A phenylalanine side chain stands out from a β-strand of the target, a fimbrial protein from Gammaproteobacteria, amid neighboring strands and largely polar loops. The binder facing this site is a 119-residue nanobody. All structures and changes in binding described here are computed, not measured in the lab.

Target sequence: MKIRSPLLYLFLATTLIAFSAGATTTTIRVSGEILPETCDINTDNLNQDIDLGEYSVTDFPTAGSVTKMVPFSLEMTNCTAGISAAKMRFSGTSLNSTIFALQGGGGDIGLELLNAGGQPLVPGALNRYTLNGGDNTLSFSMRLKSVKSSVTPGDLSATIFMDIEYE

Starting nanobody: QVQLVESGGGLVQAGGSLRLSCAASGIVDLINANGWYRQAPGKERELVAGILTDGSRTYYADSVKGRFTISRDNAKNTVYLQMNSLKPEDTAVYYCAAYVNTKKFSTYWGQGTQVTVSS

Modelled complex:
Amino acid sequence: MKIRSPLLYLFLATTLIAFSAGATTTTIRVSGEILPETCDINTDNLNQDIDLGEYSVTDFPTAGSVTKMVPFSLEMTNCTAGISAAKMRFSGTSLNSTIFALQGGGGDIGLELLNAGGQPLVPGALNRYTLNGGDNTLSFSMRLKSVKSSVTPGDLSATIFMDIEYE
Amino acid sequence: QVQLVESGGGLVQAGGSLRLSCAASGIVDLINANGWYRQAPGKERELVAGILTDGSRTYYADSVKGRFTISRDNAKNTVYLQMNSLKPEDTAVYYCAAYVNTKKFSTYWGQGTQVTVSS
């Protein structure tokens, strides 16, 4: 529930009489409760369609060929006091057990998400990250990976959903 | 600040249907996607279906593909999950999620609605 209601704001705006000024000693009370387990996370590339562009077929000479890793990070700020971990899951259509499927590309190439240690983030798997006091940065990377010995050029995109639960 | 309220859960026999609703309020213009998750007793919460707010892309878990349909009414800021051909393994608390991905990414959750499918 919001701390302030739109109706209350609208009422204040419409009366502009505002004499009230602080003449009324009674404060506005907002009843409701915000769930306490959240952090702000700053990233533009999550839970939306990611445009991966076109790639040269010569970048994928054999099955298992990979592109350069592209880093991304989640910067977690303003966390509710008492949070000590985040459990995170990346969900989407899988191409195989460790690779996300793409729109476009004919199933020859997938998207591999990697943790900071270079291990694949398995589609749909829940992973736990310890959070320290203050701000935290969780580091990841992504790359394309071929699953066939030849690939078809085309426009590639992916839709990946991320969810978070805090401890 | 986004608040989500789920409704439409209940008890239904296998093979039946339910339609879940999730109404959003607050700073709803910043929502870029919605999801429906479920959590069965003793299991982790899982994404069941997802939708971008422009309706261009949807996601379905393999276990529900062909049976469930996610949709969104942008004028009402409400997301729906039509659940058909329900099975006992669909029994869970279903949670609505809203994703805000602008300057800050935030995931907002509803309170959950129970779906129970009897055999």
């Amino acid at each position: 529930m919001k701390i302030r209601s739109p109706l209350l704001y609208l009422f204040l705006a419409t009366t502009l009489i505002a004499f009230s000024a602080g003449a009324t000693t009674t404060t506005i009370r907002v009843s409701g409760e915000i769930l306490p387990e959240t952090c702000d996370i700053n990233t533009d590339n999550l839970n939306q369609d990611i445009d991966l562009g076109e790639y040269s077929v010569t970048d994928f000479p054999t099955a298992g060929s990979v592109t350069k890793m592209v880093p991304f990070s989640l910067e977690m700020t303003n966390c509710t006091a008492g949070i000590s971990a985040a459990k995170m899951r990346f969900s989407g259509t899988s191409l195989n057990s460790t690779i996300f499927a793409l729109q476009g590309g004919g199933g020859d190439i997938g998207l591999e998400l990697l943790n900071a240690g270079g291990q694949p983030l398995v589609p749909g798997a829940l992973n736990r990250y310890t959070l320290n006091g203050g701000d935290n940065t969780l580091s990841f990377s992504m790359r394309l990976k071929s699953v066939k010995s030849s690939v078809t050029p085309g426009d590639l995109s992916a839709t990946i959903f991320m969810d978070i639960e805090y401890e | 600040q986004v608040q989500l309220v789920e409704s439409g859960g209940g008890l239904v026999q296998a093979g039946g249907s339910l339609r879940l609703s999730c109404a959003a309020s607050g700073i709803v213009d910043l929502i870029n996607a919605n999801g429906w998750y479920r959590q069965a007793p003793g299991k982790e919460r899982e994404l069941v279906a997802g939708i971008l707010t422009d309706g261009s892309r949807t996601y379905y878990a393999d276990s529900v593909k062909g049976r469930f349909t996610i949709s969104r009414d942008n004028a009402k800021n409400t997301v729906y999950l039509q659940m058909n051909s329900l099975k006992p393994e669909d029994t869970a608390v279903y949670y609505c999620a809203a994703y805000v991905n602008t300057k800050k990414f935030s995931t907002y959750w509803g309170q959950g609605t129970q779906v129970t499918v009897s055999s």

Numbering runs sequentially along each chain, not by an antibody scheme. The target's phenylalanine is F161, and the binder starts with L47, Y59 and Y99 gathered around it. Nearby, the binder's CDR2 meets target Q48 and D49, while its CDR3 forms a main-chain hydrogen bond with target I41.

## Variant 1: N32H

Binding to the target under N32H is predicted to be impaired. Binder N32, in CDR1, hydrogen-bonds to the backbone of target N47, whereas with histidine the nanobody cannot be placed reliably. The bulkier ring may be unable to reproduce the geometry of the small amide.

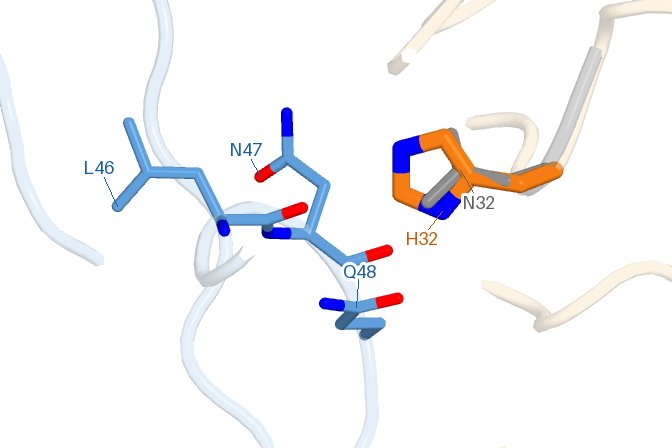
N32H is overlaid on the earlier pose near target L46, N47 and Q48, with the old side chain gray, the new one orange and target residues blue. In every panel, a dashed line is a polar contact in that particular model; only those that persist from model to model count as bonds in the text.

## Variant 2: G50D

Under G50D, the interface is expected to become weaker. Binder G50, in CDR2, only grazes target F161, and the aspartate variant has no dependable docking arrangement. A likely reason is that a carboxylate takes up room and loses access to water beside the nonpolar ring.

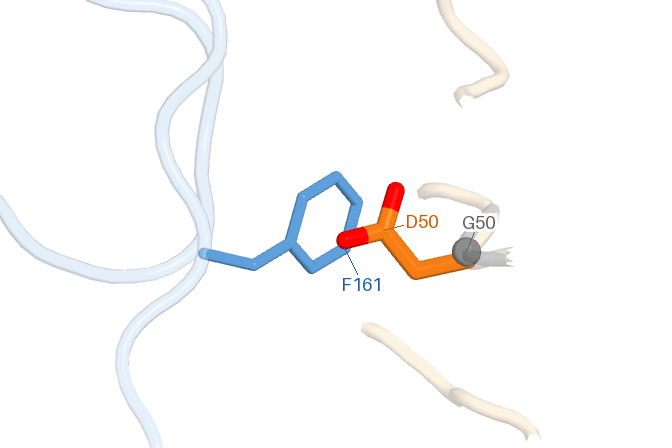
G50D is overlaid on the earlier pose beside target F161.

## Variant 3: L52F

For L52F, predicted binding is lower. Binder L52, in CDR2, rests against target Q48, D49 and T159, but with phenylalanine the binding mode becomes uncertain. Both side chains are hydrophobic, so the difficulty is probably one of size or shape.

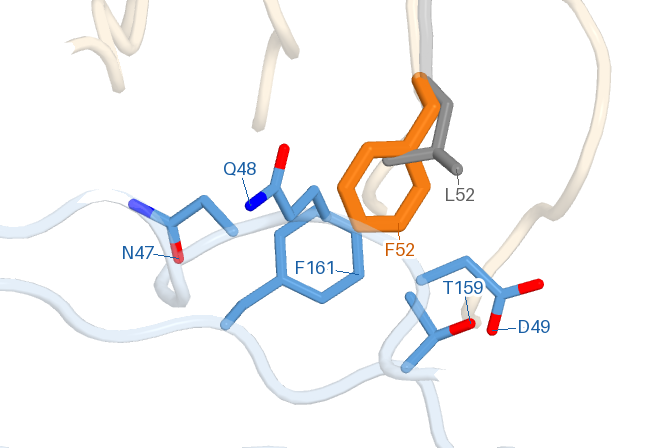
L52F is overlaid on the earlier pose among target Q48, D49, T159 and F161.

## Variant 4: R57E

Modelled binding under R57E is roughly preserved, and the starting design remains the running best. Binder R57, in CDR2, forms a salt bridge with target D49, touches Q103 and hydrogen-bonds to S157. Glutamate gives these up and, in a shifted pose, hydrogen-bonds to target T159. Tolerance of a charge reversal suggests that the salt bridge is replaceable.

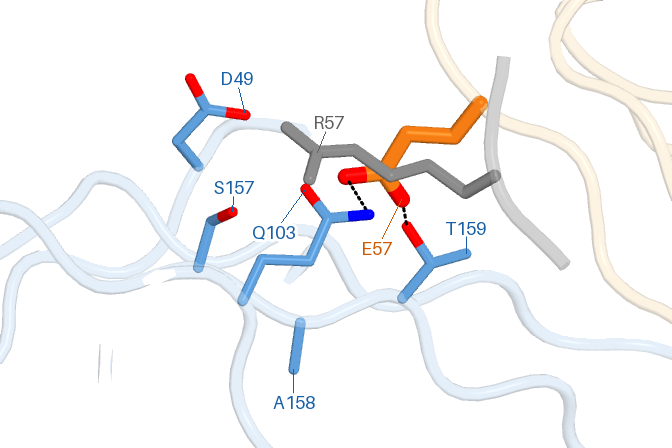
R57E is shown with target D49, Q103, S157 and T159.

## Variant 5: R57G

Under R57G, the computed interface becomes weaker. The side chain that reaches target D49, Q103 and S157 is gone, and no trustworthy placement emerges. Taken with R57E, this suggests that the position benefits from a long polar side chain of either charge. Glycine may also loosen CDR2.

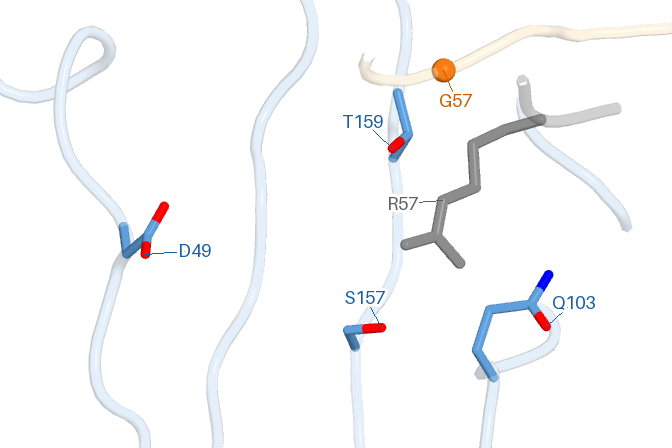
R57G is shown with target D49, Q103, S157 and T159.

## Variant 6: Y99F

For Y99F, predicted binding is higher, and the variant becomes the running best. This CDR3 residue lies against target N47 and F161 both before and after, so the contacts alone do not explain the gain. Perhaps the tyrosine hydroxyl is partly buried without a partner, a cost that phenylalanine avoids.

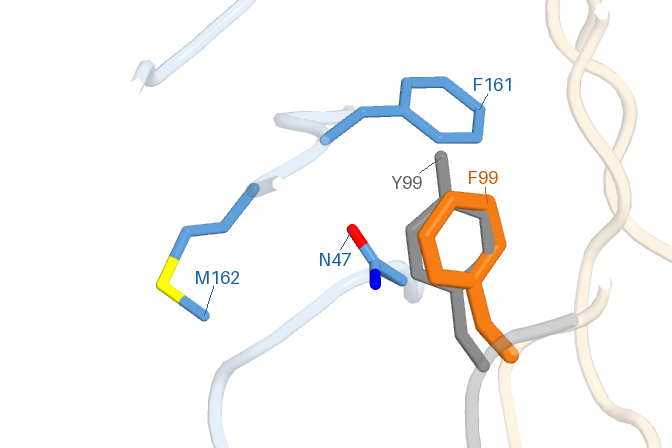
Y99F is shown with target N47, F161 and M162.

## Variant 7: N101T, K104H and T107Q

Predicted binding under N101T, K104H and T107Q is greatly improved. All three CDR3 substitutions join Y99F in the running best.

The pose shifts, and binder position 101 trades a hydrogen bond to the backbone of target L46 for glancing contact with R29, V30 and N47. Position 104 loses its salt bridge with target D40 and only brushes I41 and N42. Where binder T107 has no consistent partner, Q107 lies against target G32, E33 and I164 and hydrogen-bonds to the backbones of E33 and I164.

Glutamine reaches farther than threonine, and its amide can both donate and accept hydrogen bonds, which suits exposed backbone. That is a plausible source of the gain, but the substitutions arrive together and this comparison cannot divide the credit.

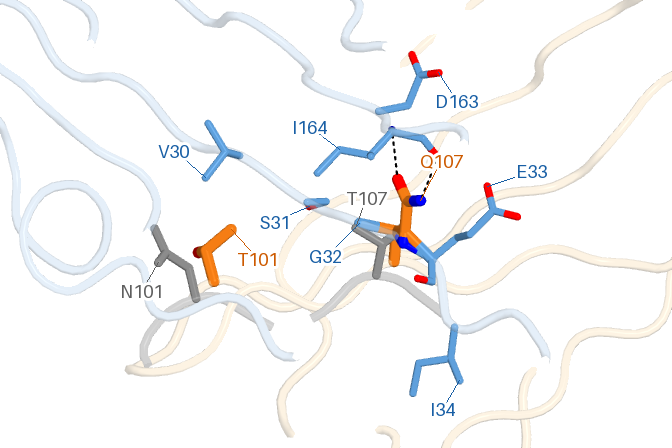
T107Q and N101T are shown with target V30, G32, E33 and I164.

## Variant 8: F105R

Under F105R, the interface is predicted to become much weaker. Binder F105, in CDR3, nestles among target V30, S31, I41, M162 and I164, and its backbone pairs with that of I41. Arginine keeps no lasting contact, probably because its charge is ill suited to this mostly hydrophobic patch. The pose shifts, and new hydrogen bonds from binder R57 to target T159 and from the backbone of binder V100 to target N47 do not compensate.

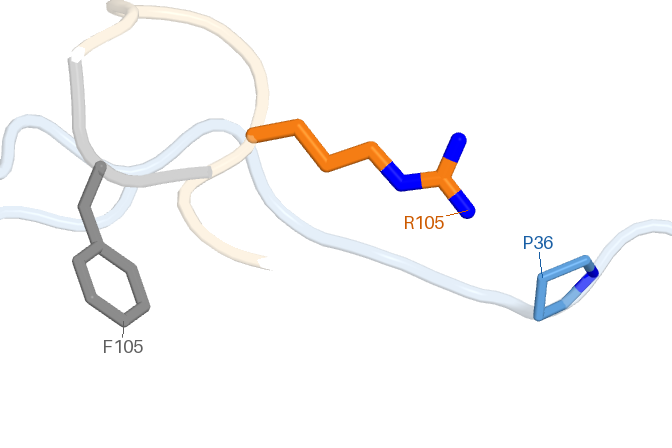
F105R is shown near target P36, with the earlier binder overlaid on the new pose.

## Variant 9: Q107K

For Q107K, computed binding is far lower. Binder Q107 hydrogen-bonds to the backbones of target E33 and I164, whereas the lysine variant settles into no credible complex. Lysine has ample reach, but it is charged and can only donate hydrogen bonds, so the neutral amide appears to matter more than length alone.

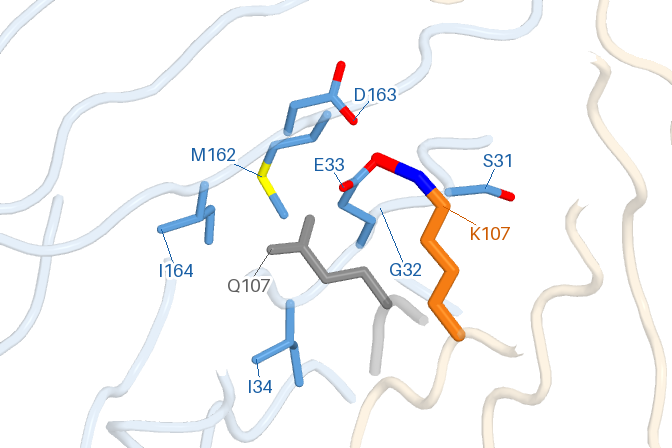
Q107K is shown with target G32, E33, D163 and I164.

## Variant 10: V100Q, H104L and F105I

Binding under V100Q, H104L and F105I is expected to be impaired. Within CDR3, position 100 has no stable target partner either way, while L104 exchanges the histidine's light touch on target I41 and N42 for contact with D40. In the shifted pose, binder I105 retains target M162 and the backbone bond to I41 and gains T43, but loses V30, S31 and I164. Isoleucine may cover the patch less well than a ring does, though the other substitutions could share responsibility.

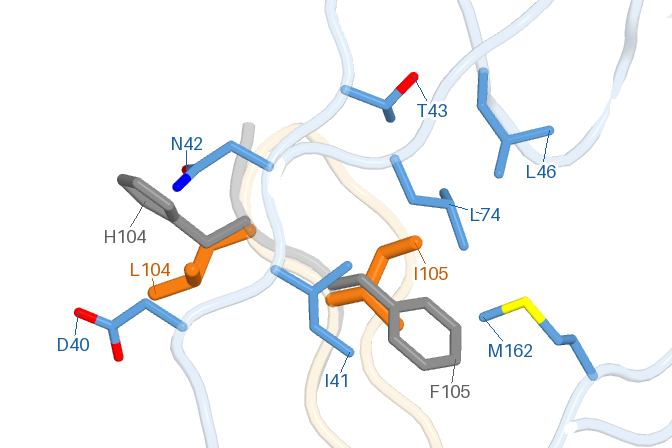
F105I and H104L are shown with target D40, I41, N42, T43 and M162.

## Variant 11: F105W

Under F105W, the modelled interface becomes stronger, and the substitution is carried into the running best. Like phenylalanine, tryptophan contacts target I41, M162 and I164 and makes the backbone bond to I41. It leaves target V30 and S31, reaches T43 and adds a hydrogen bond to N47. The indole, a broad ring with an NH donor, seems well matched to a hydrophobic patch with a polar rim.

The accompanying shift in pose may also help. It brings binder A33 against target N47 and binder L52 against target Q48, and lets binder Y37 hydrogen-bond to target D163.

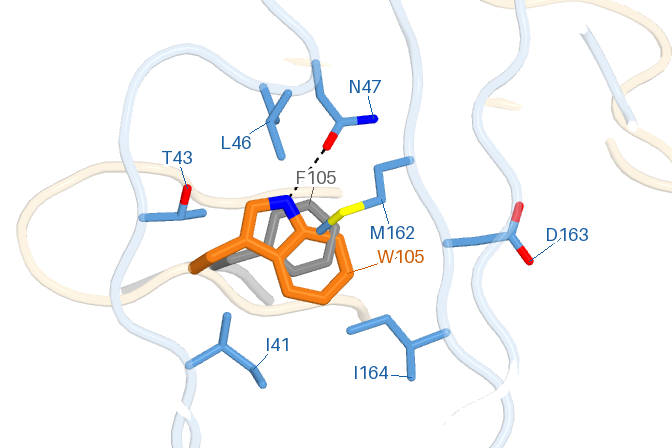
F105W is shown with target I41, T43, N47, M162 and I164.

## Variant 12: A33D, N34D and Y59L

For A33D, N34D and Y59L, predicted binding is far lower, and the nanobody docks differently. In CDR1, position 33 leaves target N47 for T93 and S94, hydrogen-bonding to the latter, while position 34 loses its faint contact with target F161. In CDR2, Y59 covers target G92, T93 and F161, whereas L59 sits against A101 and Q103. Added negative charge near target F161 and the loss of an aromatic neighbor are both plausible causes, and they cannot be separated here.

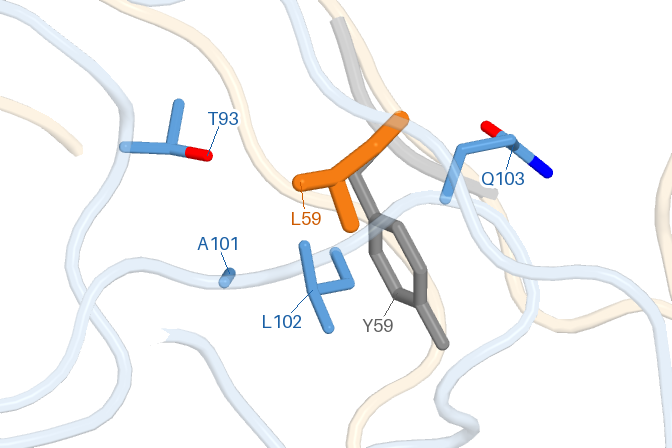
Y59L is shown with target T93, A101 and Q103, with the earlier binder overlaid on the new pose.

## Variant 13: F99M

Computed binding under F99M is impaired. In the running best, binder F99 leans on target N47, but methionine finds no persistent partner. As the pose shifts, binder A33 parts from target N47 and binder L52 from target Q48 and D49, although binder R57 gains a hydrogen bond to target Q103. A rigid ring may brace this region better than a flexible chain.

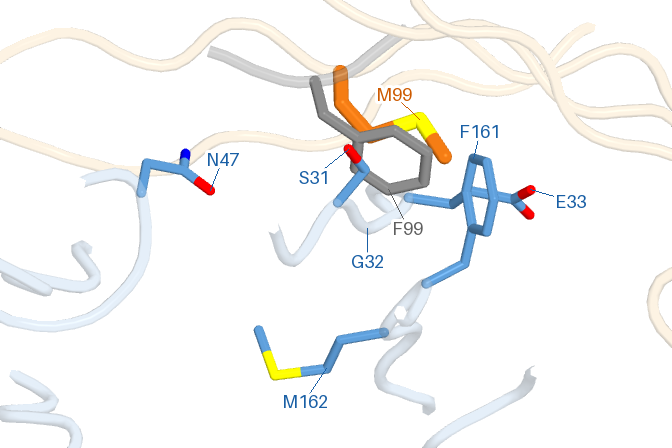
F99M is shown with target N47, F161 and M162.

## Variant 14: F99L

Under F99L, the interface is expected to become much weaker. Leucine loses target N47 and only skims F161, and the pose shifts with the same losses at binder A33 and L52 and the same gain at R57. Since both leucine and methionine fall short, the position probably needs a flat aromatic shape as well as hydrophobicity.

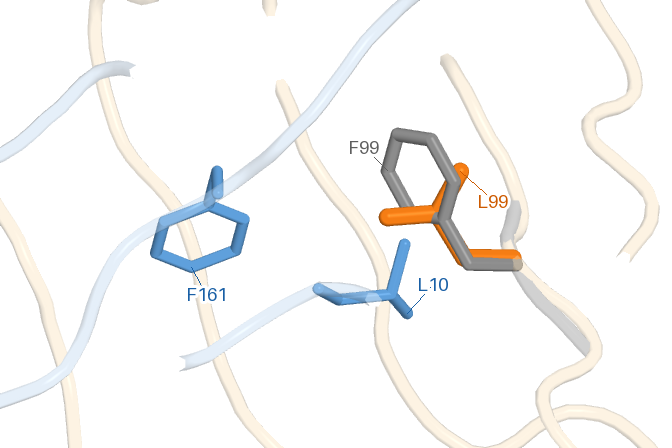
F99L is shown with target L10 and F161, with the earlier binder overlaid on the new pose.

## Variant 15: I51V

For I51V, predicted binding is about steady, and the running best keeps isoleucine. Either residue at this CDR2 position makes only marginal contact with target F161, so removing one carbon presumably changes little at the interface.

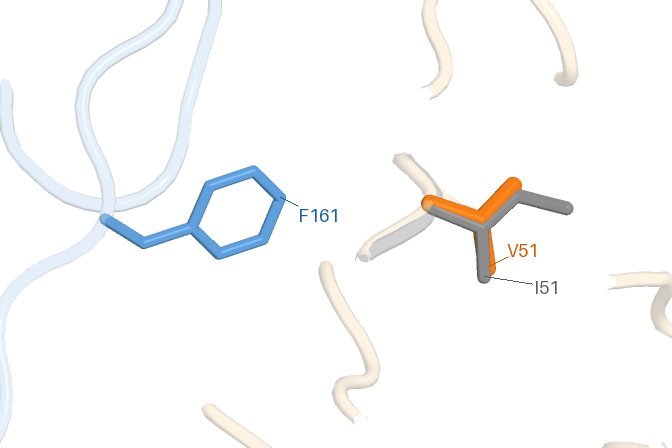
I51V is shown beside target F161.

## What this target wants

The best design overall is variant 11, which carries Y99F, N101T, K104H, F105W and T107Q. Its interface is modelled with confidence, and its predicted binding is far better than that of the starting design.

Final nanobody: QVQLVESGGGLVQAGGSLRLSCAASGIVDLINANGWYRQAPGKERELVAGILTDGSRTYYADSVKGRFTISRDNAKNTVYLQMNSLKPEDTAVYYCAAFVTTKHWSQYWGQGTQVTVSS

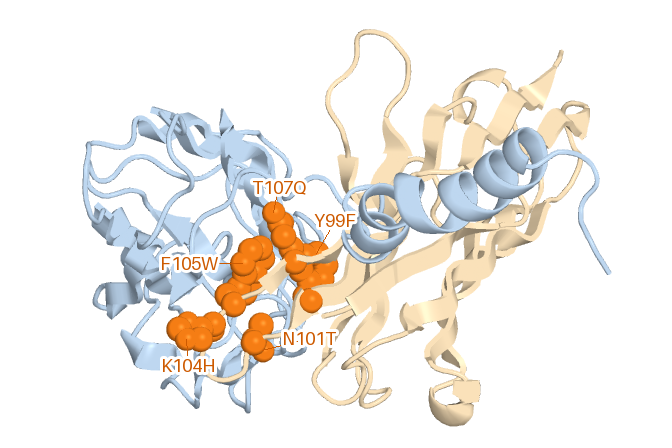
The final complex is shown with the target pale blue, the binder pale orange and the side chains that differ from the start as orange spheres.

The predictions favor a CDR3 that combines aromatic rings with neutral hydrogen-bonding groups. Binder position 105 does best with tryptophan, which covers target I41, M162 and I164 and hydrogen-bonds to N47 while its backbone pairs with I41. Position 99 favors phenylalanine against target N47, and position 107 favors glutamine reaching the backbone of target I164. In the final model, binder T101 and H104 hydrogen-bond to target Q48 and N42 respectively, though neither is tested alone.

Around this core, the favored design keeps binder L47 and Y59 against target F161 and binder Y37 bonded to target D163. It also retains asparagine at binder position 32, glycine at 50, leucine at 52 and a long polar side chain at 57. The predictions disfavor positive charge at 105 or 107, a carboxylate beside target F161, bulky rings at 32 or 52, glycine at 57 and aliphatic side chains at 99.